# Antibody substitutions against UPF0235 protein ENG44_02970: what each one does at the interface

Target, UPF0235 protein ENG44_02970 from Desulfurococcales: MYSVCSYFYIILQHQFLWVQIMTEEYEEVLYKYITEGENYVDITIYVKPESNETRLVVESGELVFYTREPAEKGRANASLVHFLSKVLGLPISKIDIVHGVRSRVKRIRIYDAKLDQVLPKIAKAIAGQE

Starting antibody Fv, heavy-chain and light-chain variable domains: VH: QVQLTESGPGLVAPSQSLSITCTVSGFSLTSASMHWVRQPPGKGLEWLVVIKNDGATAYNSALKSRLSISKDNSKSQVFLKMNSLQTDDTAMYYCARSLSMSYWGQGTTLTVSS VL: DIELTQSPATLSVTPGDSVSLSCRASQSIKRFLHWYQQKSHESPRLLIKYTTKRMSGIPSRFSGSGSGTDFTLSINSVETEDFGMYFCQQSDSEPFTFGGGTKLEIK

This is the structural model for those sequences.
Amino acid sequence: MYSVCSYFYIILQHQFLWVQIMTEEYEEVLYKYITEGENYVDITIYVKPESNETRLVVESGELVFYTREPAEKGRANASLVHFLSKVLGLPISKIDIVHGVRSRVKRIRIYDAKLDQVLPKIAKAIAGQE
Amino acid sequence: QVQLTESGPGLVAPSQSLSITCTVSGFSLTSASMHWVRQPPGKGLEWLVVIKNDGATAYNSALKSRLSISKDNSKSQVFLKMNSLQTDDTAMYYCARSLSMSYWGQGTTLTVSS
Amino acid sequence: DIELTQSPATLSVTPGDSVSLSCRASQSIKRFLHWYQQKSHESPRLLIKYTTKRMSGIPSRFSGSGSGTDFTLSINSVETEDFGMYFCQQSDSEPFTFGGGTKLEIK
């Protein structure tokens, strides 16, 4: 009993440590894309619509959001805002595309938010998809 | 717990090559960026090179023709090679982890002398 | 390459004094400025990253401020263990660069 339980516990601790360290590395990278204003946080994201999956990654020096949704009728934009709402635990009403609505590169504004709240959650979402 | 340990030859003759190793524990090299930084005796810090978690590299502009960095993820080792050593390459050589260099090894001394 | 100029080169103070160390960049580095402490015969220790983020275990008497080209490390009520070298470092553009350092010494 103890030896089997101890082995499983050690494996789980190694997985938690790996995810935590990857999250820290992603936090460092994300300082390039996430900036803080007076009472908001902005995120710069490159959007790729009509993908095989929906996920957020750091790829080739860019913060990239892949979405299954097409670009038409604001579907990709809505997918992005919904994704961020779930990741951040914030209502959609606090998340706005303030620049680049018709562009692949978008600036997303998170109202009433601080960098220390937003950045770790984004980093964890990216690390957890690895 | 995170540990970084540098090891190298200590003393090398001019015109020879340096090979120093940073052995890490407590994390995977696939999860972190690794740097080399040197400090000549009594002088400041000079950044040399980074190898990022995805393998991408960037080098000090003045030294890039003489430097190379590589890693072996399975051995948890990062390698610095420097060619055409001169006496002014005498320094303490450190490895450091993360883009903001939040973890440092204890350093290894390289002396370049005849 | 981005040049970082630290001033003063040496700062002599009595424990209990409050001090400010300056780091000035040759071009904007936004907030990508980090501060390190190095005591005699020790490796550098990261104190503050990204201008204002104090690392875990660093006393609250250390704080960072600034943006763009002008940055300050402040130490409120210097203690005897604070004496040593202080370096700034930028990570806005590769190659990364360090400032020349400020020596904080007992008066």

Residue numbers run sequentially along each chain as shown, not in an antibody numbering scheme.

The antibody sits on a helical stretch of the target that mixes greasy residues (I21, M22, V29) with acidic ones (E24, E25, E28), followed by Y31 and K32. In the starting model, heavy-chain CDR1 covers the I21 end: F27 lies against I21, S31 against M22 and A32 against E25. In heavy-chain CDR3, R97 forms a salt bridge with E24, S98 and S100 hydrogen-bond to E25 and E28, and L99 rests on E28 and V29. On the light chain, R31 and F32 reach the Y31 end, while K49 and Y50 both engage E28.

The structures and the effects on binding are all computed estimates; none has been tested in the lab. The starting design is the first reference, and each round modifies the best design so far.

## Round 1: heavy-chain S28F + light-chain F32D

This pair is a far poorer predicted binder, so the reference stays. Heavy-chain S28, in CDR1, has no steady target contact beforehand, while light-chain F32, in CDR1, stacks against target Y31 and K32. With both changes, the model finds no reliable placement for the antibody. Swapping a greasy ring for a charged group may cost the Y31 contact, but the two effects can't be separated here.

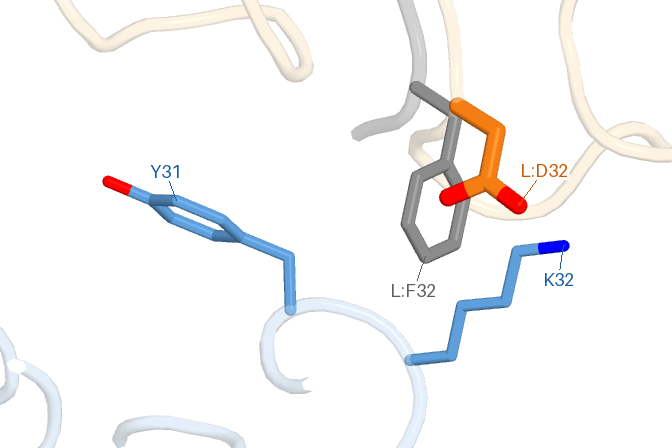
Light-chain F32D beside target Y31 and K32, with the old side chain in gray, the new one in orange and the target's residues in blue. Here and below, any dashes link polar atoms that lie close in one sampled model; only those that persist from model to model count as bonds in the text.

## Round 2: light-chain F32I

On its own, F32I is predicted to be neutral, and the reference is kept. The isoleucine still touches target K32 but loses Y31. Elsewhere, light-chain R31 drops its hydrogen bonds to the backbone of Y31 and I34, and heavy-chain S98 loses E25, while heavy-chain T30 and S31 pick up W18. A plausible reading is that isoleucine stays greasy enough to serve, with gains and losses roughly cancelling.

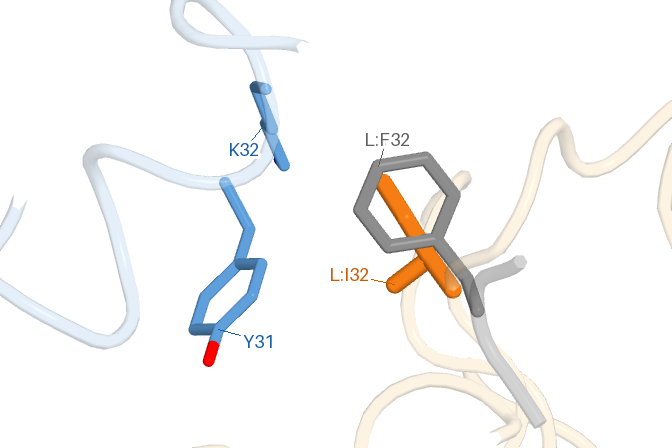
Light-chain F32I beside target Y31 and K32.

## Round 3: heavy-chain S33F

Here the score falls far below the reference, which doesn't change. S33 sits in heavy-chain CDR1 and makes only marginal contact with target E25. Put phenylalanine there and the predicted complex loses its defined pose. The likely problem is size: a large ring replaces a very small side chain.

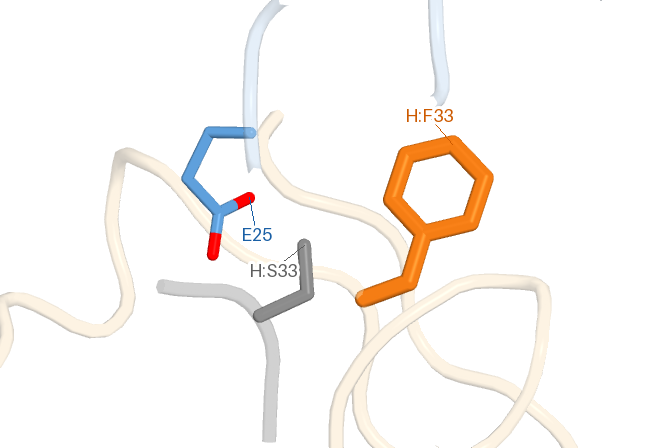
Heavy-chain S33F beside target E25.

## Round 4: light-chain K49G

Expect this one to hurt: the predicted loss is large, and the reference carries on. K49 is a framework residue next to light-chain CDR2, and its positive charge pairs with target E28. Glycine has no side chain to replace that salt bridge, and the modelled placement becomes unreliable. Losing the charge opposite a glutamate is the probable reason.

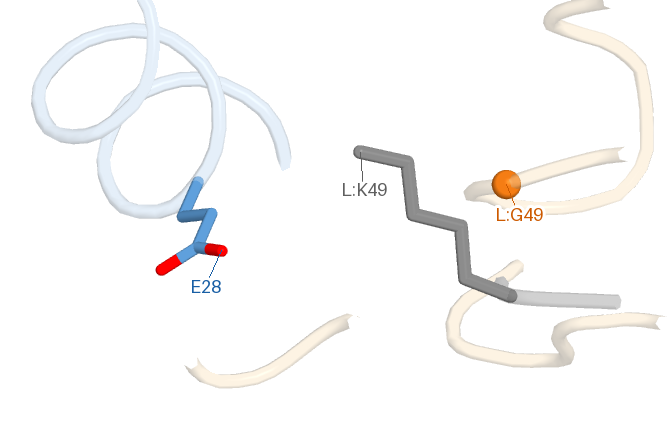
Light-chain K49G beside target E28.

## Round 5: heavy-chain A32V + light-chain Y50Q

Together these make a better predicted binder, and the pair becomes the new reference. In heavy-chain CDR1, residue 32 shifts from target E25 to I21, where valine offers more greasy surface than alanine. In light-chain CDR2, glutamine keeps a hydrogen bond to E28 and contact with Y31, but gives up the bond to E28's backbone. Heavy-chain L99 now touches E25 instead of V29. The gain belongs to the pair, since neither change is tested alone.

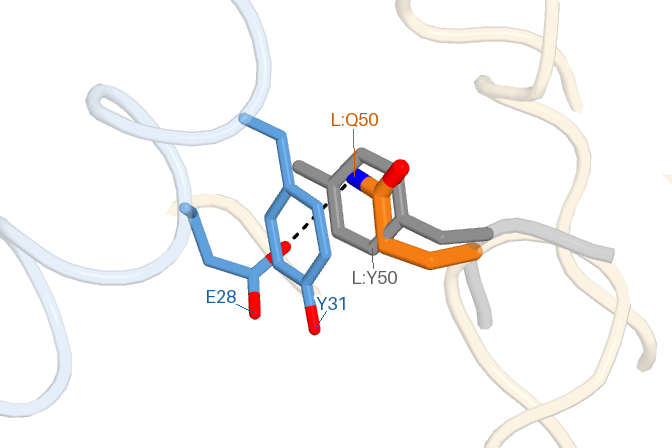
Light-chain Y50Q beside target E28 and Y31.

## Round 6: heavy-chain S98D + heavy-chain L99V

The double change scores far below the reference, so neither is carried forward. Both residues are in heavy-chain CDR3. S98 only grazes target E25, whereas L99 lies against E25 and E28 and its backbone hydrogen-bonds to E25. Afterwards no dependable pose remains. Aspartate puts a negative charge near a glutamate, and valine is smaller than leucine; either could contribute.

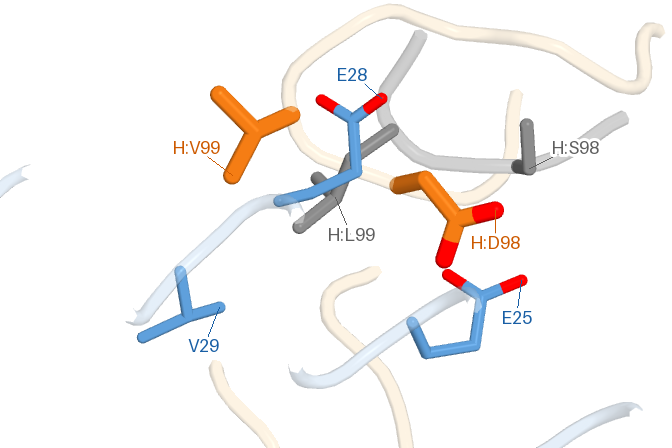
Heavy-chain S98D and L99V beside target E25, E28 and V29.

## Round 7: heavy-chain S100V

This substitution is predicted to be neutral, and the reference is unchanged. In heavy-chain CDR3, residue 100 touches target E28 both as serine and as valine. Around it, L99 gains V29 but loses E25, and R97 loses its salt bridge with E24. Valine's extra greasy surface brings no net benefit, perhaps because its neighbor here is a charged residue.

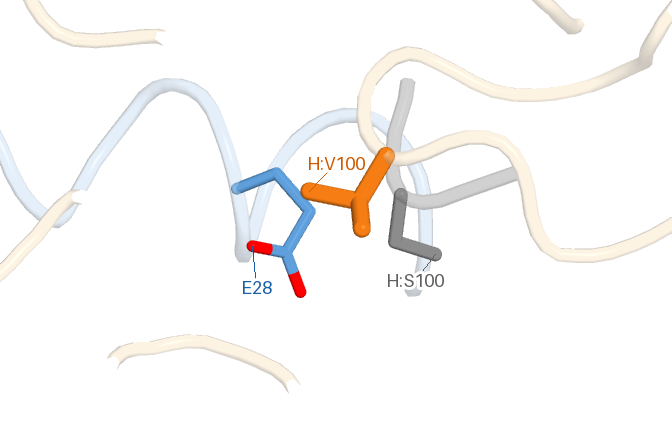
Heavy-chain S100V beside target E28.

## Round 8: heavy-chain N53G + heavy-chain L99I

Another large predicted loss, and the reference holds. N53, in heavy-chain CDR2, has only a faint contact with target M22, while L99 has the E25 and E28 contacts described above. With both replaced, the model can't place the antibody with confidence. Isoleucine is as greasy as leucine but differently shaped, which might matter; N53G remains a possible contributor.

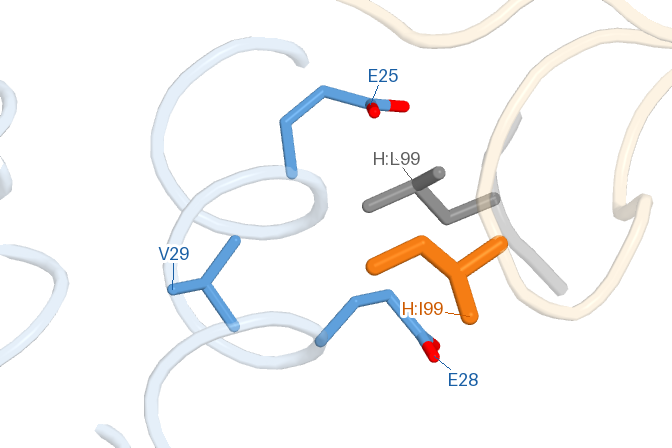
Heavy-chain L99I beside target E25, E28 and V29.

## Round 9: heavy-chain S33N

S33N is predicted to be strongly deleterious, leaving the reference in place. In the current model, S33 hydrogen-bonds to target E25 through both its backbone and its side chain. Asparagine is also polar, yet the predicted pose breaks down. That points to size again, since asparagine is bulkier than serine.

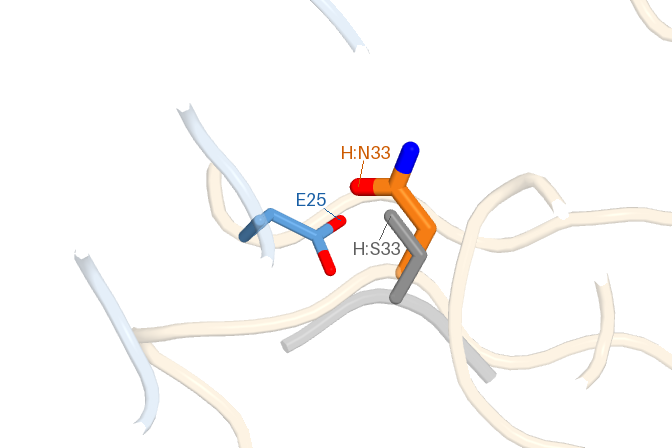
Heavy-chain S33N beside target E25, with the variant laid onto the earlier design's pose.

## Round 10: heavy-chain L99Q

Far poorer than the reference as a predicted binder, L99Q is dropped. Leucine's contacts with target E25 and E28 give way to a model with no trustworthy arrangement. Glutamine is of similar length but polar, so the position seems to need a greasy side chain, even with glutamates close by.

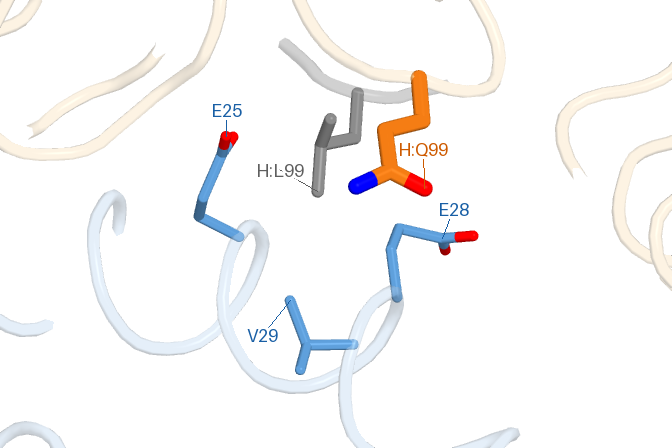
Heavy-chain L99Q beside target E25, E28 and V29, with the variant laid onto the earlier design's pose.

## Round 11: light-chain Q50V

The predicted loss is large, and Q50 stays in the reference. This light-chain CDR2 glutamine hydrogen-bonds to target E28 and rests on Y31. Valine can't form a side-chain hydrogen bond, which probably explains why the modelled complex no longer holds a clear pose.

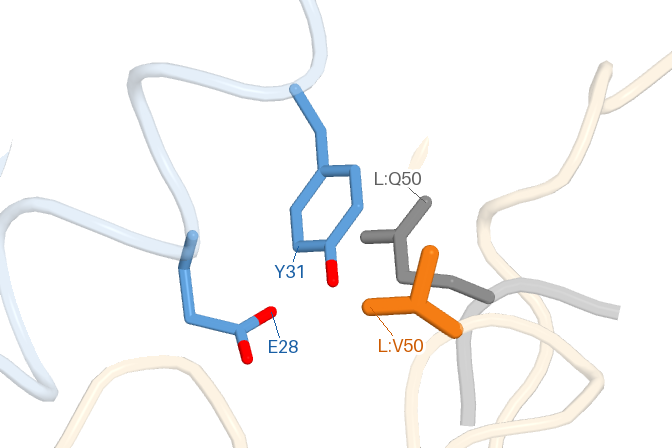
Light-chain Q50V beside target E28 and Y31.

## Round 12: heavy-chain S31I

S31I scores above the reference and replaces it. In heavy-chain CDR1, residue 31 touches target W18, I21 and M22 before and after the change. Isoleucine is larger and greasier than serine, a natural match for three greasy neighbors. Nearby, S28 now reaches W18 and R97 reaches I21, while light-chain K49 adds a salt bridge with E27.

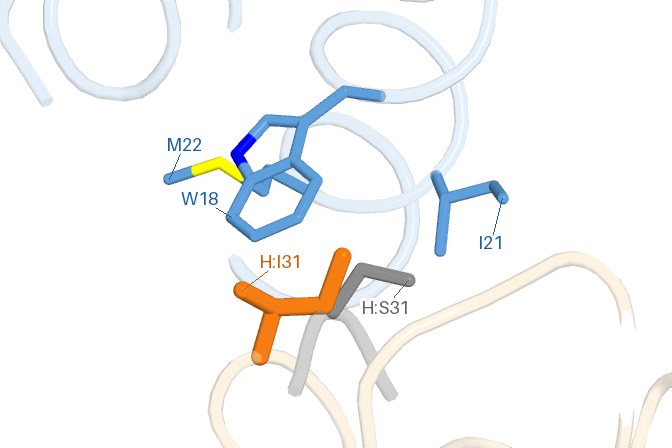
Heavy-chain S31I beside target W18, I21 and M22.

## Round 13: heavy-chain L99V

Tested alone on the new reference, L99V is still expected to hurt badly, and it isn't kept. Leucine's contacts with target E25 and E28 are replaced by an unresolved pose. Valine is greasy but shorter, so greasiness alone doesn't seem to be enough at this CDR3 position.

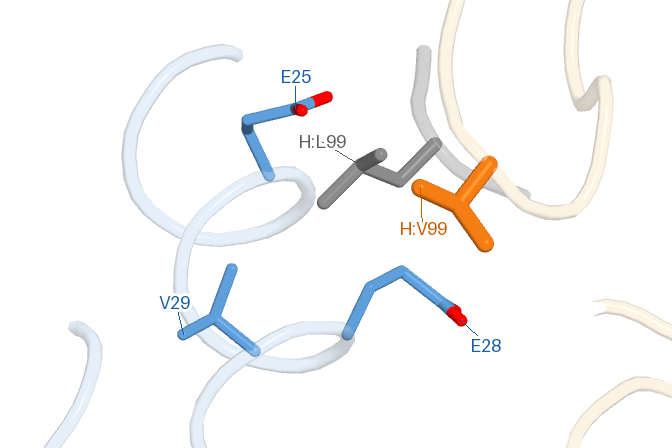
Heavy-chain L99V beside target E25, E28 and V29.

## Round 14: light-chain F32W

F32W is a far poorer predicted binder, and F32 remains. Phenylalanine lies against target Y31 and K32; with tryptophan, the model offers no convincing placement. Tryptophan is aromatic too, so its greater bulk is the likelier difficulty.

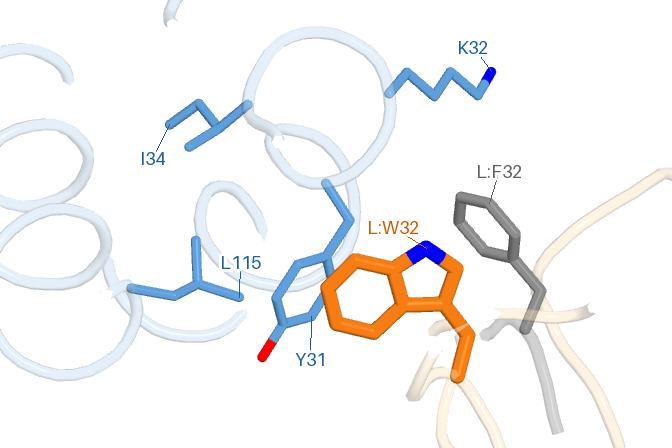
Light-chain F32W beside target Y31, K32, I34 and L115.

## Round 15: light-chain S93E

No real change is predicted, and the reference stands. S93, in light-chain CDR3, has no steady contact with the target, and neither does the glutamate that replaces it. A neutral result fits a side chain that takes no part in the interface.

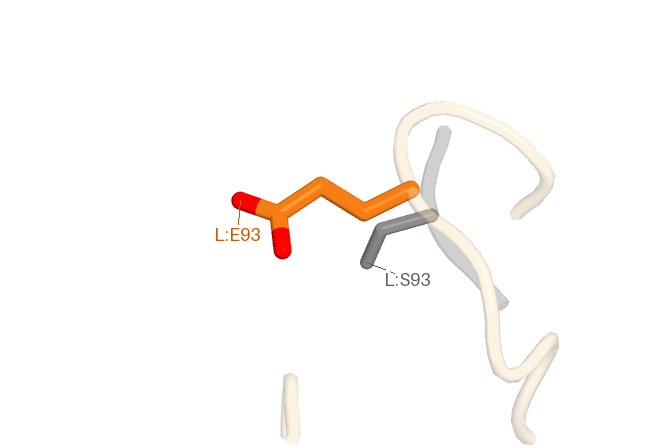
Light-chain S93E, with no target residue close enough to be drawn.

## Round 16: heavy-chain S28P

S28P is predicted to be beneficial and becomes the reference. In heavy-chain CDR1, residue 28 touches target W18 as serine and as proline. Proline is the less polar of the two, which may suit tryptophan better. The backbone of G26 also gains a hydrogen bond to W18, and heavy-chain S100 gains one to E24.

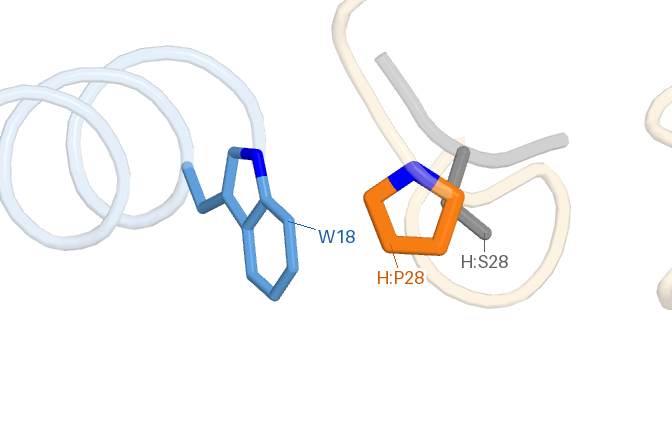
Heavy-chain S28P beside target W18.

## The best design overall

The best predicted binder carries heavy-chain S28P + S31I + A32V and light-chain Y50Q, and it scores far above the starting design: VH: QVQLTESGPGLVAPSQSLSITCTVSGFPLTIVSMHWVRQPPGKGLEWLVVIKNDGATAYNSALKSRLSISKDNSKSQVFLKMNSLQTDDTAMYYCARSLSMSYWGQGTTLTVSS VL: DIELTQSPATLSVTPGDSVSLSCRASQSIKRFLHWYQQKSHESPRLLIKQTTKRMSGIPSRFSGSGSGTDFTLSINSVETEDFGMYFCQQSDSEPFTFGGGTKLEIK

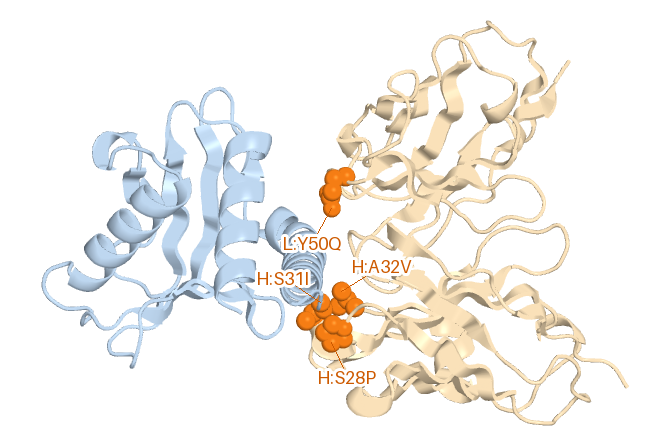
The whole final complex, with the target in pale blue, the binder in pale orange and the side chains that differ from the start as orange spheres.

## What this target wants from a binder

The predictions favor a greasy heavy-chain CDR1 over target W18, I21 and M22. Isoleucine at 31 and proline at 28 each help on their own. Valine at 32 fits the same pattern, though it was only tested together with light-chain Y50Q. Position 33 is different: it faces E25 and favors a small serine, with both phenylalanine and asparagine predicted to be costly.

In heavy-chain CDR3, keep L99. Valine and glutamine each fail there alone, and isoleucine fails alongside N53G, so leucine's combination of greasiness and shape appears to matter. Position 100 tolerates serine or valine.

On the light chain, match the target's acidic residues. K49 supplies positive charge to E28 and, in the final model, E27; removing it is predicted to be very costly. Position 50 favors a side chain that can hydrogen-bond to E28, as tyrosine and glutamine do and valine can't. Position 32 favors a mid-sized greasy side chain: phenylalanine and isoleucine score alike, tryptophan does much worse, and aspartate appears only in a failed pair. Position 93 lies outside the contacts, so glutamate there offers little to gain.